The target is a bacterial DUF6985 domain-containing protein, possibly a single domain of it.

Target sequence: MKMNRKINDSIFGEMEYKFGWFKKEILNLWGNEYEVIIKALTYNENNITEAQRDSYLKLKNNINEISDKSLDFLKDYIVKNYKEKIERKEIFKLVFPKMILFKQNGDFGILCDTSLDEENGFVIIISPKYEVGIQDIFL

Starting nanobody, numbered sequentially rather than by an antibody scheme: QVQLVESGGGLVRTGGSLRLSCAASGSIRRADAWKWYRQAPGLQREWIATITARGNTDYASSVEGRFTGSRENEETVYLYLNNLEPEDTAVYYCEVGSLLTMDSYWGQGTQVTVSS

All structures and outcomes here are computed predictions, and none has been tested experimentally.

The first variant is Arg29→Lys in the nanobody's CDR1. The arginine rests against the target's Glu119 and hydrogen-bonds to its backbone. The mutation is predicted to be neutral, so the starting sequence remains the working design. Lysine finds no lasting contact, which suggests that the arginine's hold on Glu119 contributes little.

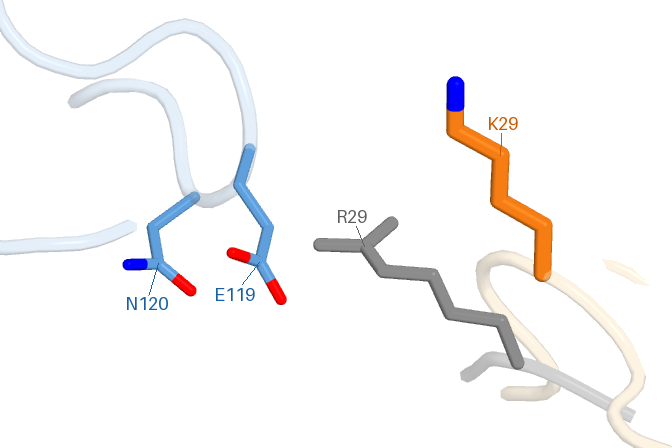
Arg29→Lys near the target's Glu119 and Asn120, with the old side chain in gray, the new one in orange and target residues in blue. In every panel, a dashed line is a polar contact in that particular model; some don't hold up in repeat predictions, and the text doesn't count them.

Next comes Ala33→Phe + Thr101→Arg. Ala33, in CDR1, touches the target's Phe19, while Thr101, in CDR3, has no steady partner. Predicted affinity is higher, and both mutations enter the working design. Phe33 reaches the target's Tyr43 as well as Phe19, whereas Arg101 makes no consistent contact. The nanobody's Lys35 shifts from the target's Tyr17 and Phe19 to Tyr43. Added aromatic packing is a plausible explanation, though the two mutations are not tested separately.

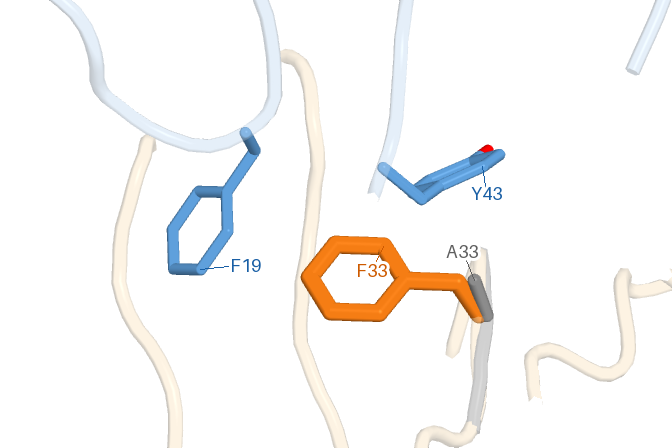
Ala33→Phe beside the target's Phe19 and Tyr43, with the old binder laid onto the new pose.

In Ala53→Pro + Met102→Gln, the CDR2 alanine only grazes the target's Asp136. The CDR3 methionine lies against the target's Lys18, Phe22 and Ile37, with its own backbone hydrogen-bonded to Lys18. This variant outperforms the working design in silico and replaces it. Pro53 packs against Asp136 and Leu139, and Gln102 keeps the methionine's contacts while adding a hydrogen bond to the target's Lys39. Either could help: proline offers a nonpolar ring and a stiffer loop, and glutamine an amide that can accept a hydrogen bond from lysine.

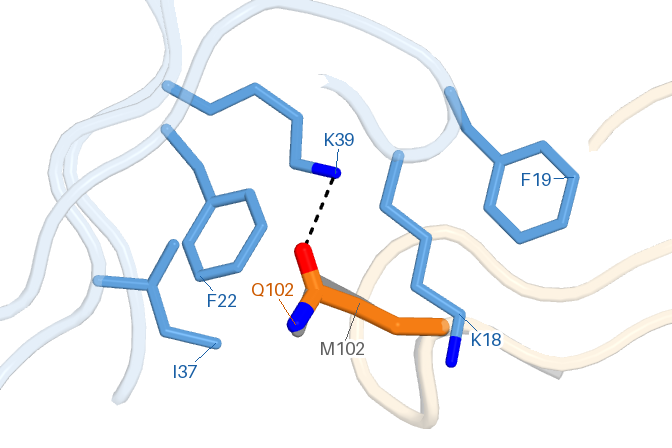
Met102→Gln among the target's Lys18, Phe19, Phe22, Ile37 and Lys39.

Phe33→Leu + Pro53→Ile changes the ring that spans the target's Phe19 and Tyr43, along with the proline that meets Asp136 and Leu139. The pair is predicted to be deleterious and is dropped. Leu33 retains Phe19 but loses Tyr43, and Ile53 touches the same residues as proline. Although the nanobody's Trp47 picks up Tyr43, this may not make up for the lost aromatic ring or the lost rigidity.

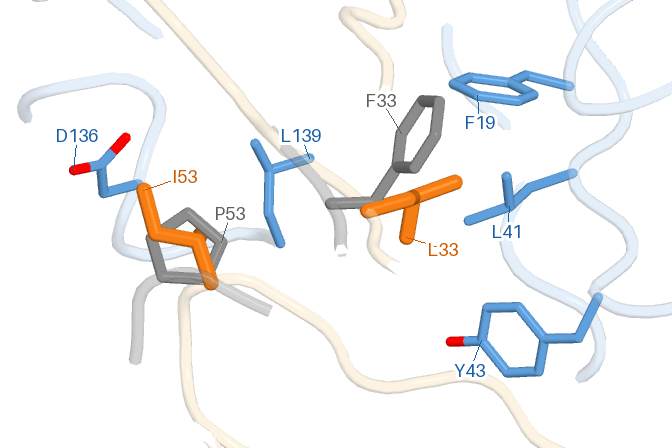
Phe33→Leu + Pro53→Ile with the target's Phe19, Leu41, Tyr43, Asp136 and Leu139.

The following variant is Arg30→Met + Leu99→Arg. In CDR1, Arg30 forms a salt bridge with the target's Asp136, and in CDR3, Leu99 sits against the target's Leu41 and Leu101. Predicted affinity is far lower, and the working design stands. The complex can no longer be modelled reliably, so new contacts cannot be assigned. Removing a salt bridge and placing a charge among leucines could each be costly.

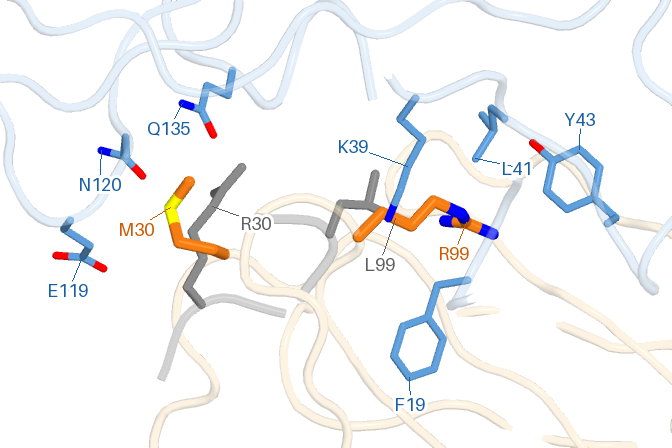
Arg30→Met + Leu99→Arg with the target's Phe19, Lys39, Leu41, Tyr43, Glu119, Asn120 and Gln135.

Thr52→Asn alters a CDR2 residue that currently leans on the target's Leu139. It underperforms in silico and is not kept. Asparagine preserves that contact and adds a hydrogen bond to the Leu139 backbone, so the contacts alone do not explain the loss. The site may suit threonine's compact shape, and a new hydrogen bond need not repay the cost of taking an amide out of water.

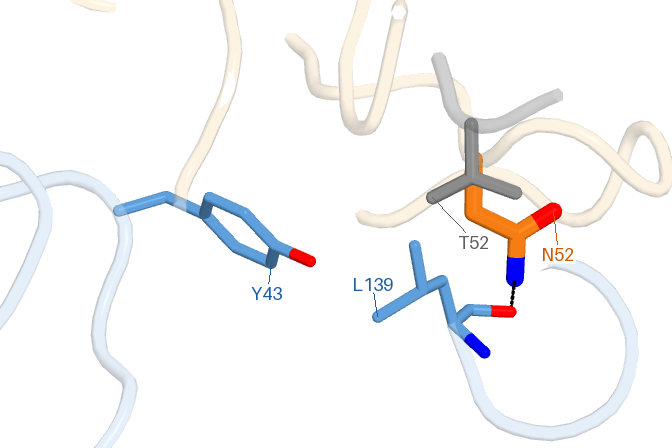
Thr52→Asn near the target's Tyr43 and Leu139.

Gly97→Val adds a side chain at a CDR3 position with no steady target contact. The mutation is predicted to be beneficial and joins the working design. Val97 packs against the target's Phe19, while the nanobody's Phe33 leaves Phe19 for Leu41 and Leu139. Valine probably fills a gap beside the aromatic ring, freeing Phe33 to cover other nonpolar surface. Replacing glycine may also steady the loop.

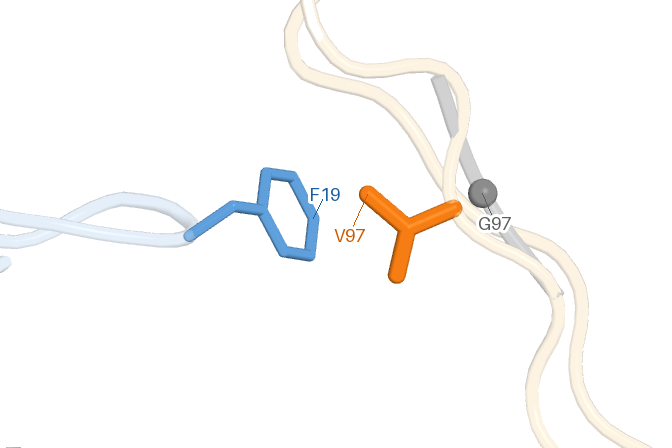
Gly97→Val next to the target's Phe19.

With Pro53→Ala + Val97→Ile, the positions in question are the proline against the target's Asp136 and Leu139 and the valine against Phe19. Predicted affinity falls sharply, so proline and valine stay. Ala53 only brushes its neighbors, Ile97 still meets Phe19, and the nanobody's Phe33 and Thr52 both lose Leu139. Looser packing around Leu139 is a likely contributor, but crowding by the larger isoleucine could matter too.

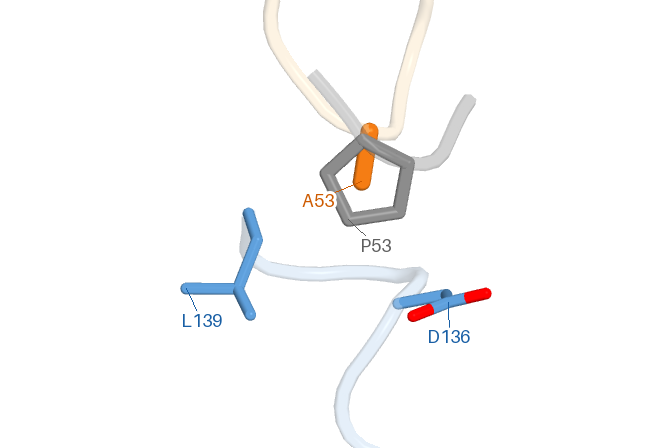
Pro53→Ala beside the target's Asp136 and Leu139.

Leu100→Val + Ser104→Arg changes two CDR3 residues. The leucine nestles among the target's Lys98, Met99, Leu111 and Gln135, and the serine touches Phe19. The variant underperforms in silico and is set aside. Val100 keeps Lys98 and Leu111 but loses Met99 and Gln135, while Arg104 still touches Phe19 and gains no charged partner. Valine may be too short for this site, although the arginine could share the blame.

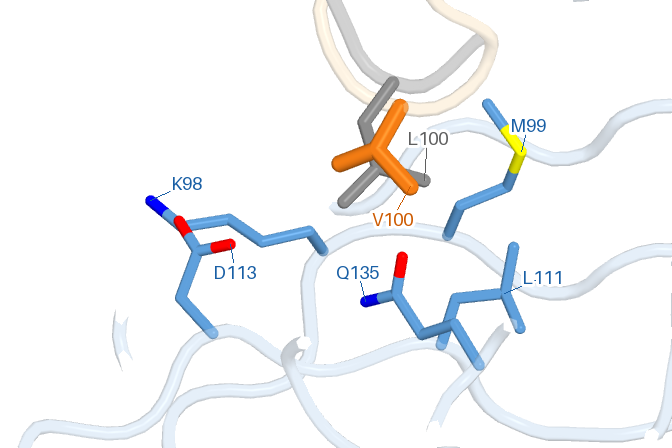
Leu100→Val among the target's Lys98, Met99, Leu111, Asp113 and Gln135.

Leu99→Ile exchanges one isomer for another at a nanobody position now packed against the target's Met99 and Leu101. The swap is predicted to be deleterious, and leucine is retained. Ile99 keeps Met99 but trades Leu101 for Lys39 and Leu41, while the nanobody's Trp47 and Asp58 lose Tyr43 and its Thr52 loses Leu139. Branching closer to the backbone seems to change how the nanobody sits, so being hydrophobic is probably not enough here.

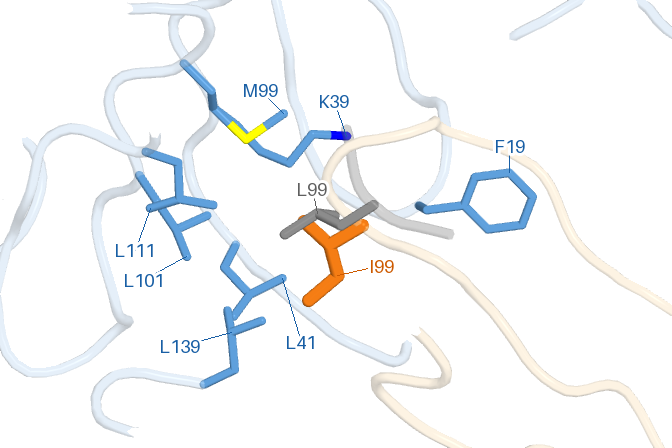
Leu99→Ile with the target's Phe19, Lys39, Leu41, Met99, Leu101, Leu111 and Leu139.

Then comes Arg30→Thr + Thr50→Leu. Besides its salt bridge to the target's Asp136, Arg30 now packs against Gln135 and hydrogen-bonds to it and to the Asn120 backbone. Thr50, in CDR2, rests on the target's Tyr43. Predicted affinity is much lower, and neither mutation is carried forward. Thr30 merely skims Glu119, and Leu50 stays on Tyr43 while the nanobody's Trp47 and Asp58 lose it. Its Arg29 gains a salt bridge to Glu119 without rescuing the variant. Losing Arg30's polar network is a likely cause, perhaps compounded by leucine's bulk at Tyr43.

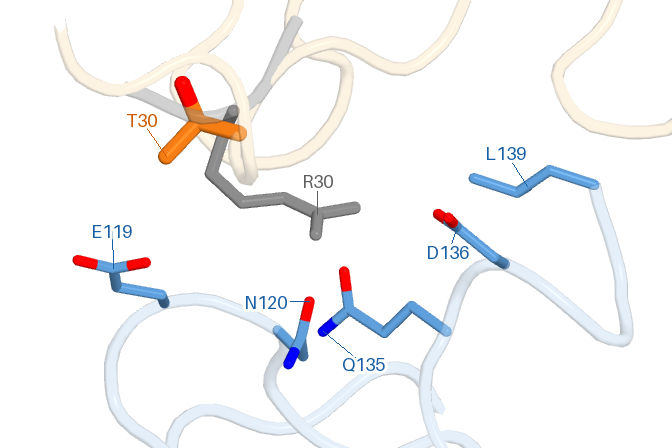
Arg30→Thr near the target's Glu119, Asn120, Gln135, Asp136 and Leu139.

Arg29→Tyr + Asp58→Trp replaces an arginine that has no steady contact in the working design and a CDR2 aspartate that touches the target's Tyr43. The combination is predicted to be beneficial and becomes the working design. Tyr29 hydrogen-bonds to the backbone of the target's Glu118, and Trp58 packs against Tyr43. The nanobody's Thr52 also meets Tyr43, and its Thr50 takes over from Lys35 in bonding to that residue's backbone. A broad indole ring plausibly suits Tyr43 better than a carboxylate does, though Tyr29 may account for some or all of the gain.

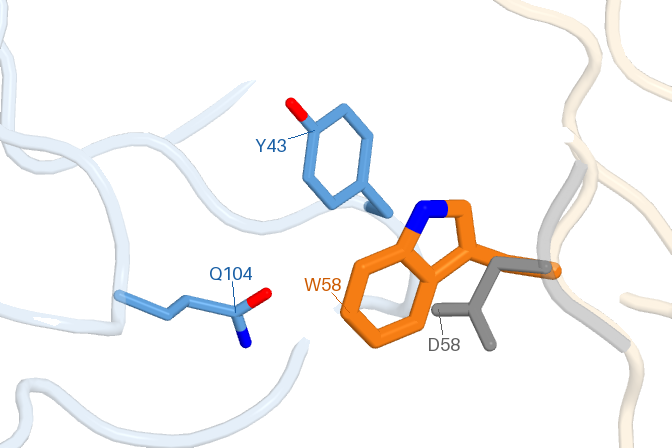
Asp58→Trp with the target's Tyr43 and Gln104.

Thr52→Ile acts on a threonine that now lies against the target's Tyr43. In silico it underperforms by a wide margin, and threonine stays. Isoleucine still touches Tyr43, but the nanobody's Phe33 loses Leu139, Pro53 loses Asp136, and Arg30 trades its bond to the Glu119 backbone for one to Gln135. Since polar asparagine also fares worse here, the position appears to have little room for a larger side chain of either kind.

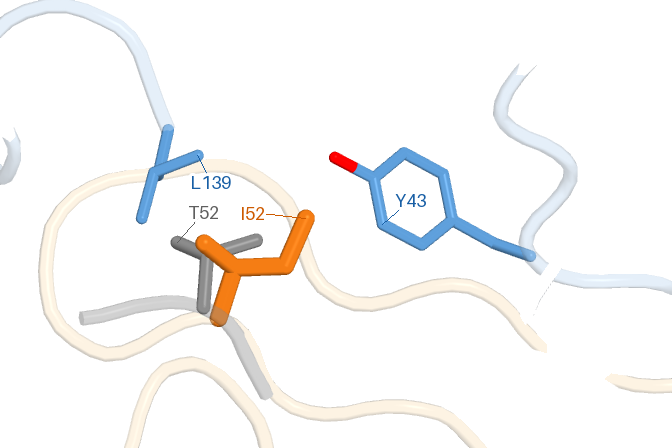
Thr52→Ile near the target's Tyr43 and Leu139.

In Tyr29→Phe + Leu100→Val, the tyrosine starts out bonded to the target's Glu118 backbone, and the leucine packed against its Lys98, Met99 and Leu111. Predicted affinity is lower, leaving the working design unchanged. Without the hydroxyl, Phe29 makes only glancing contact with Glu118 and Glu119, and Val100 again loses Met99. Both variants containing Val100 do worse, which points toward a need for leucine's reach, but each carries a second mutation.

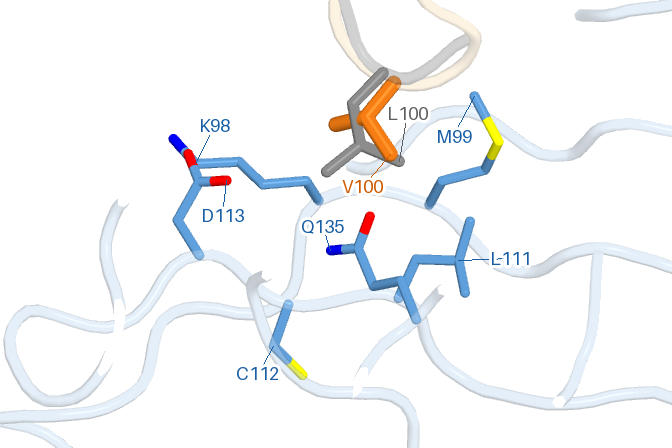
Leu100→Val among the target's Lys98, Met99, Leu111, Cys112, Asp113 and Gln135.

Arg30→Tyr changes the residue that pairs with the target's Asp136 and currently hydrogen-bonds to the Glu119 backbone. The mutation is predicted to be strongly deleterious and is discarded. Tyr30 hydrogen-bonds to the target's Asp113, makes a backbone-to-backbone bond with Glu119, and packs against Asn120, Gly121 and Gln135. The salt bridge is gone, however, as is the bond from the nanobody's Tyr29 to Glu118. This single mutation, like the earlier paired ones, suggests that this acidic region favors a long, positive side chain over extra neutral contacts.

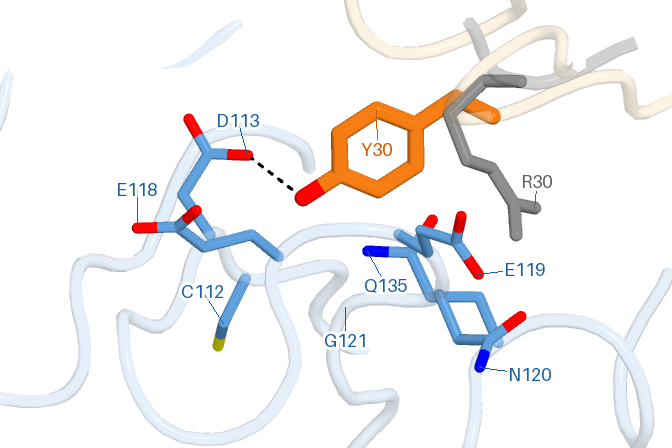
Arg30→Tyr with the target's Cys112, Asp113, Glu118, Glu119, Asn120, Gly121 and Gln135.

Pro53→Ala + Trp58→Glu revisits the proline on the target's Asp136 and Leu139 and the tryptophan on Tyr43. The variant underperforms in silico and is not adopted. Ala53 scarcely reaches Asp136. Glu58 still touches Tyr43, but the nanobody's Thr50 loses its backbone bond there and Thr52 loses its packing, as Lys35 moves back in. Giving up either ring could weaken the fit, and their effects cannot be separated.

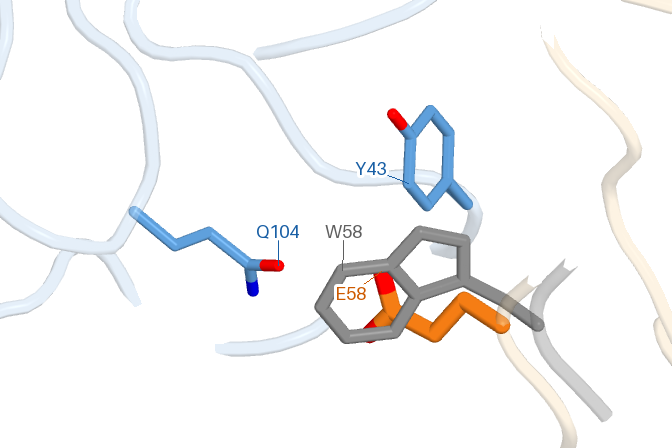
Trp58→Glu with the target's Tyr43 and Gln104.

The best design overall carries Arg29→Tyr + Ala33→Phe + Ala53→Pro + Asp58→Trp + Gly97→Val + Thr101→Arg + Met102→Gln. Its predicted affinity is far higher than that of the starting nanobody, and its interface is modelled with confidence.

Final sequence: QVQLVESGGGLVRTGGSLRLSCAASGSIYRADFWKWYRQAPGLQREWIATITPRGNTWYASSVEGRFTGSRENEETVYLYLNNLEPEDTAVYYCEVVSLLRQDSYWGQGTQVTVSS

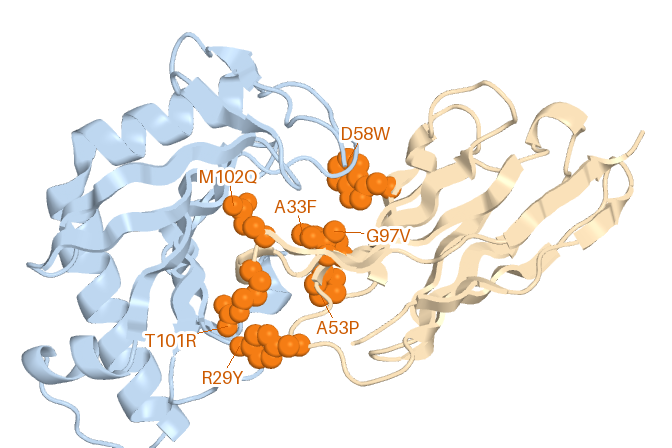
The final complex, with the target in pale blue, the nanobody in pale orange and side chains that differ from the start as orange spheres.

For this target, the predictions favor closely fitted nonpolar packing, supported by a few polar anchors. Single mutations give the firmest guidance: arginine at nanobody position 30 for the target's Asp136, a compact threonine at 52 beside Tyr43, valine rather than glycine at 97 against Phe19, and leucine at 99 against Met99 and Leu101.

Paired mutations add less certain preferences. These are aromatic rings at nanobody positions 33 and 58 around the target's Tyr43, proline at 53 against Asp136 and Leu139, and leucine at 100 reaching Met99 and Leu111. Tyrosine at 29 and glutamine at 102 supply hydrogen bonds to the target's Glu118 backbone and Lys39, while Arg101 comes along with no evident role at the interface.

The predictions argue against removing the positive charge at nanobody position 30, enlarging 52, or putting isoleucine at 99, and more tentatively against a charge at 99 or shorter side chains at 53 and 100. A new contact is favored only some of the time, so it is worth checking what it displaces and whether the side chain's shape and charge suit the site.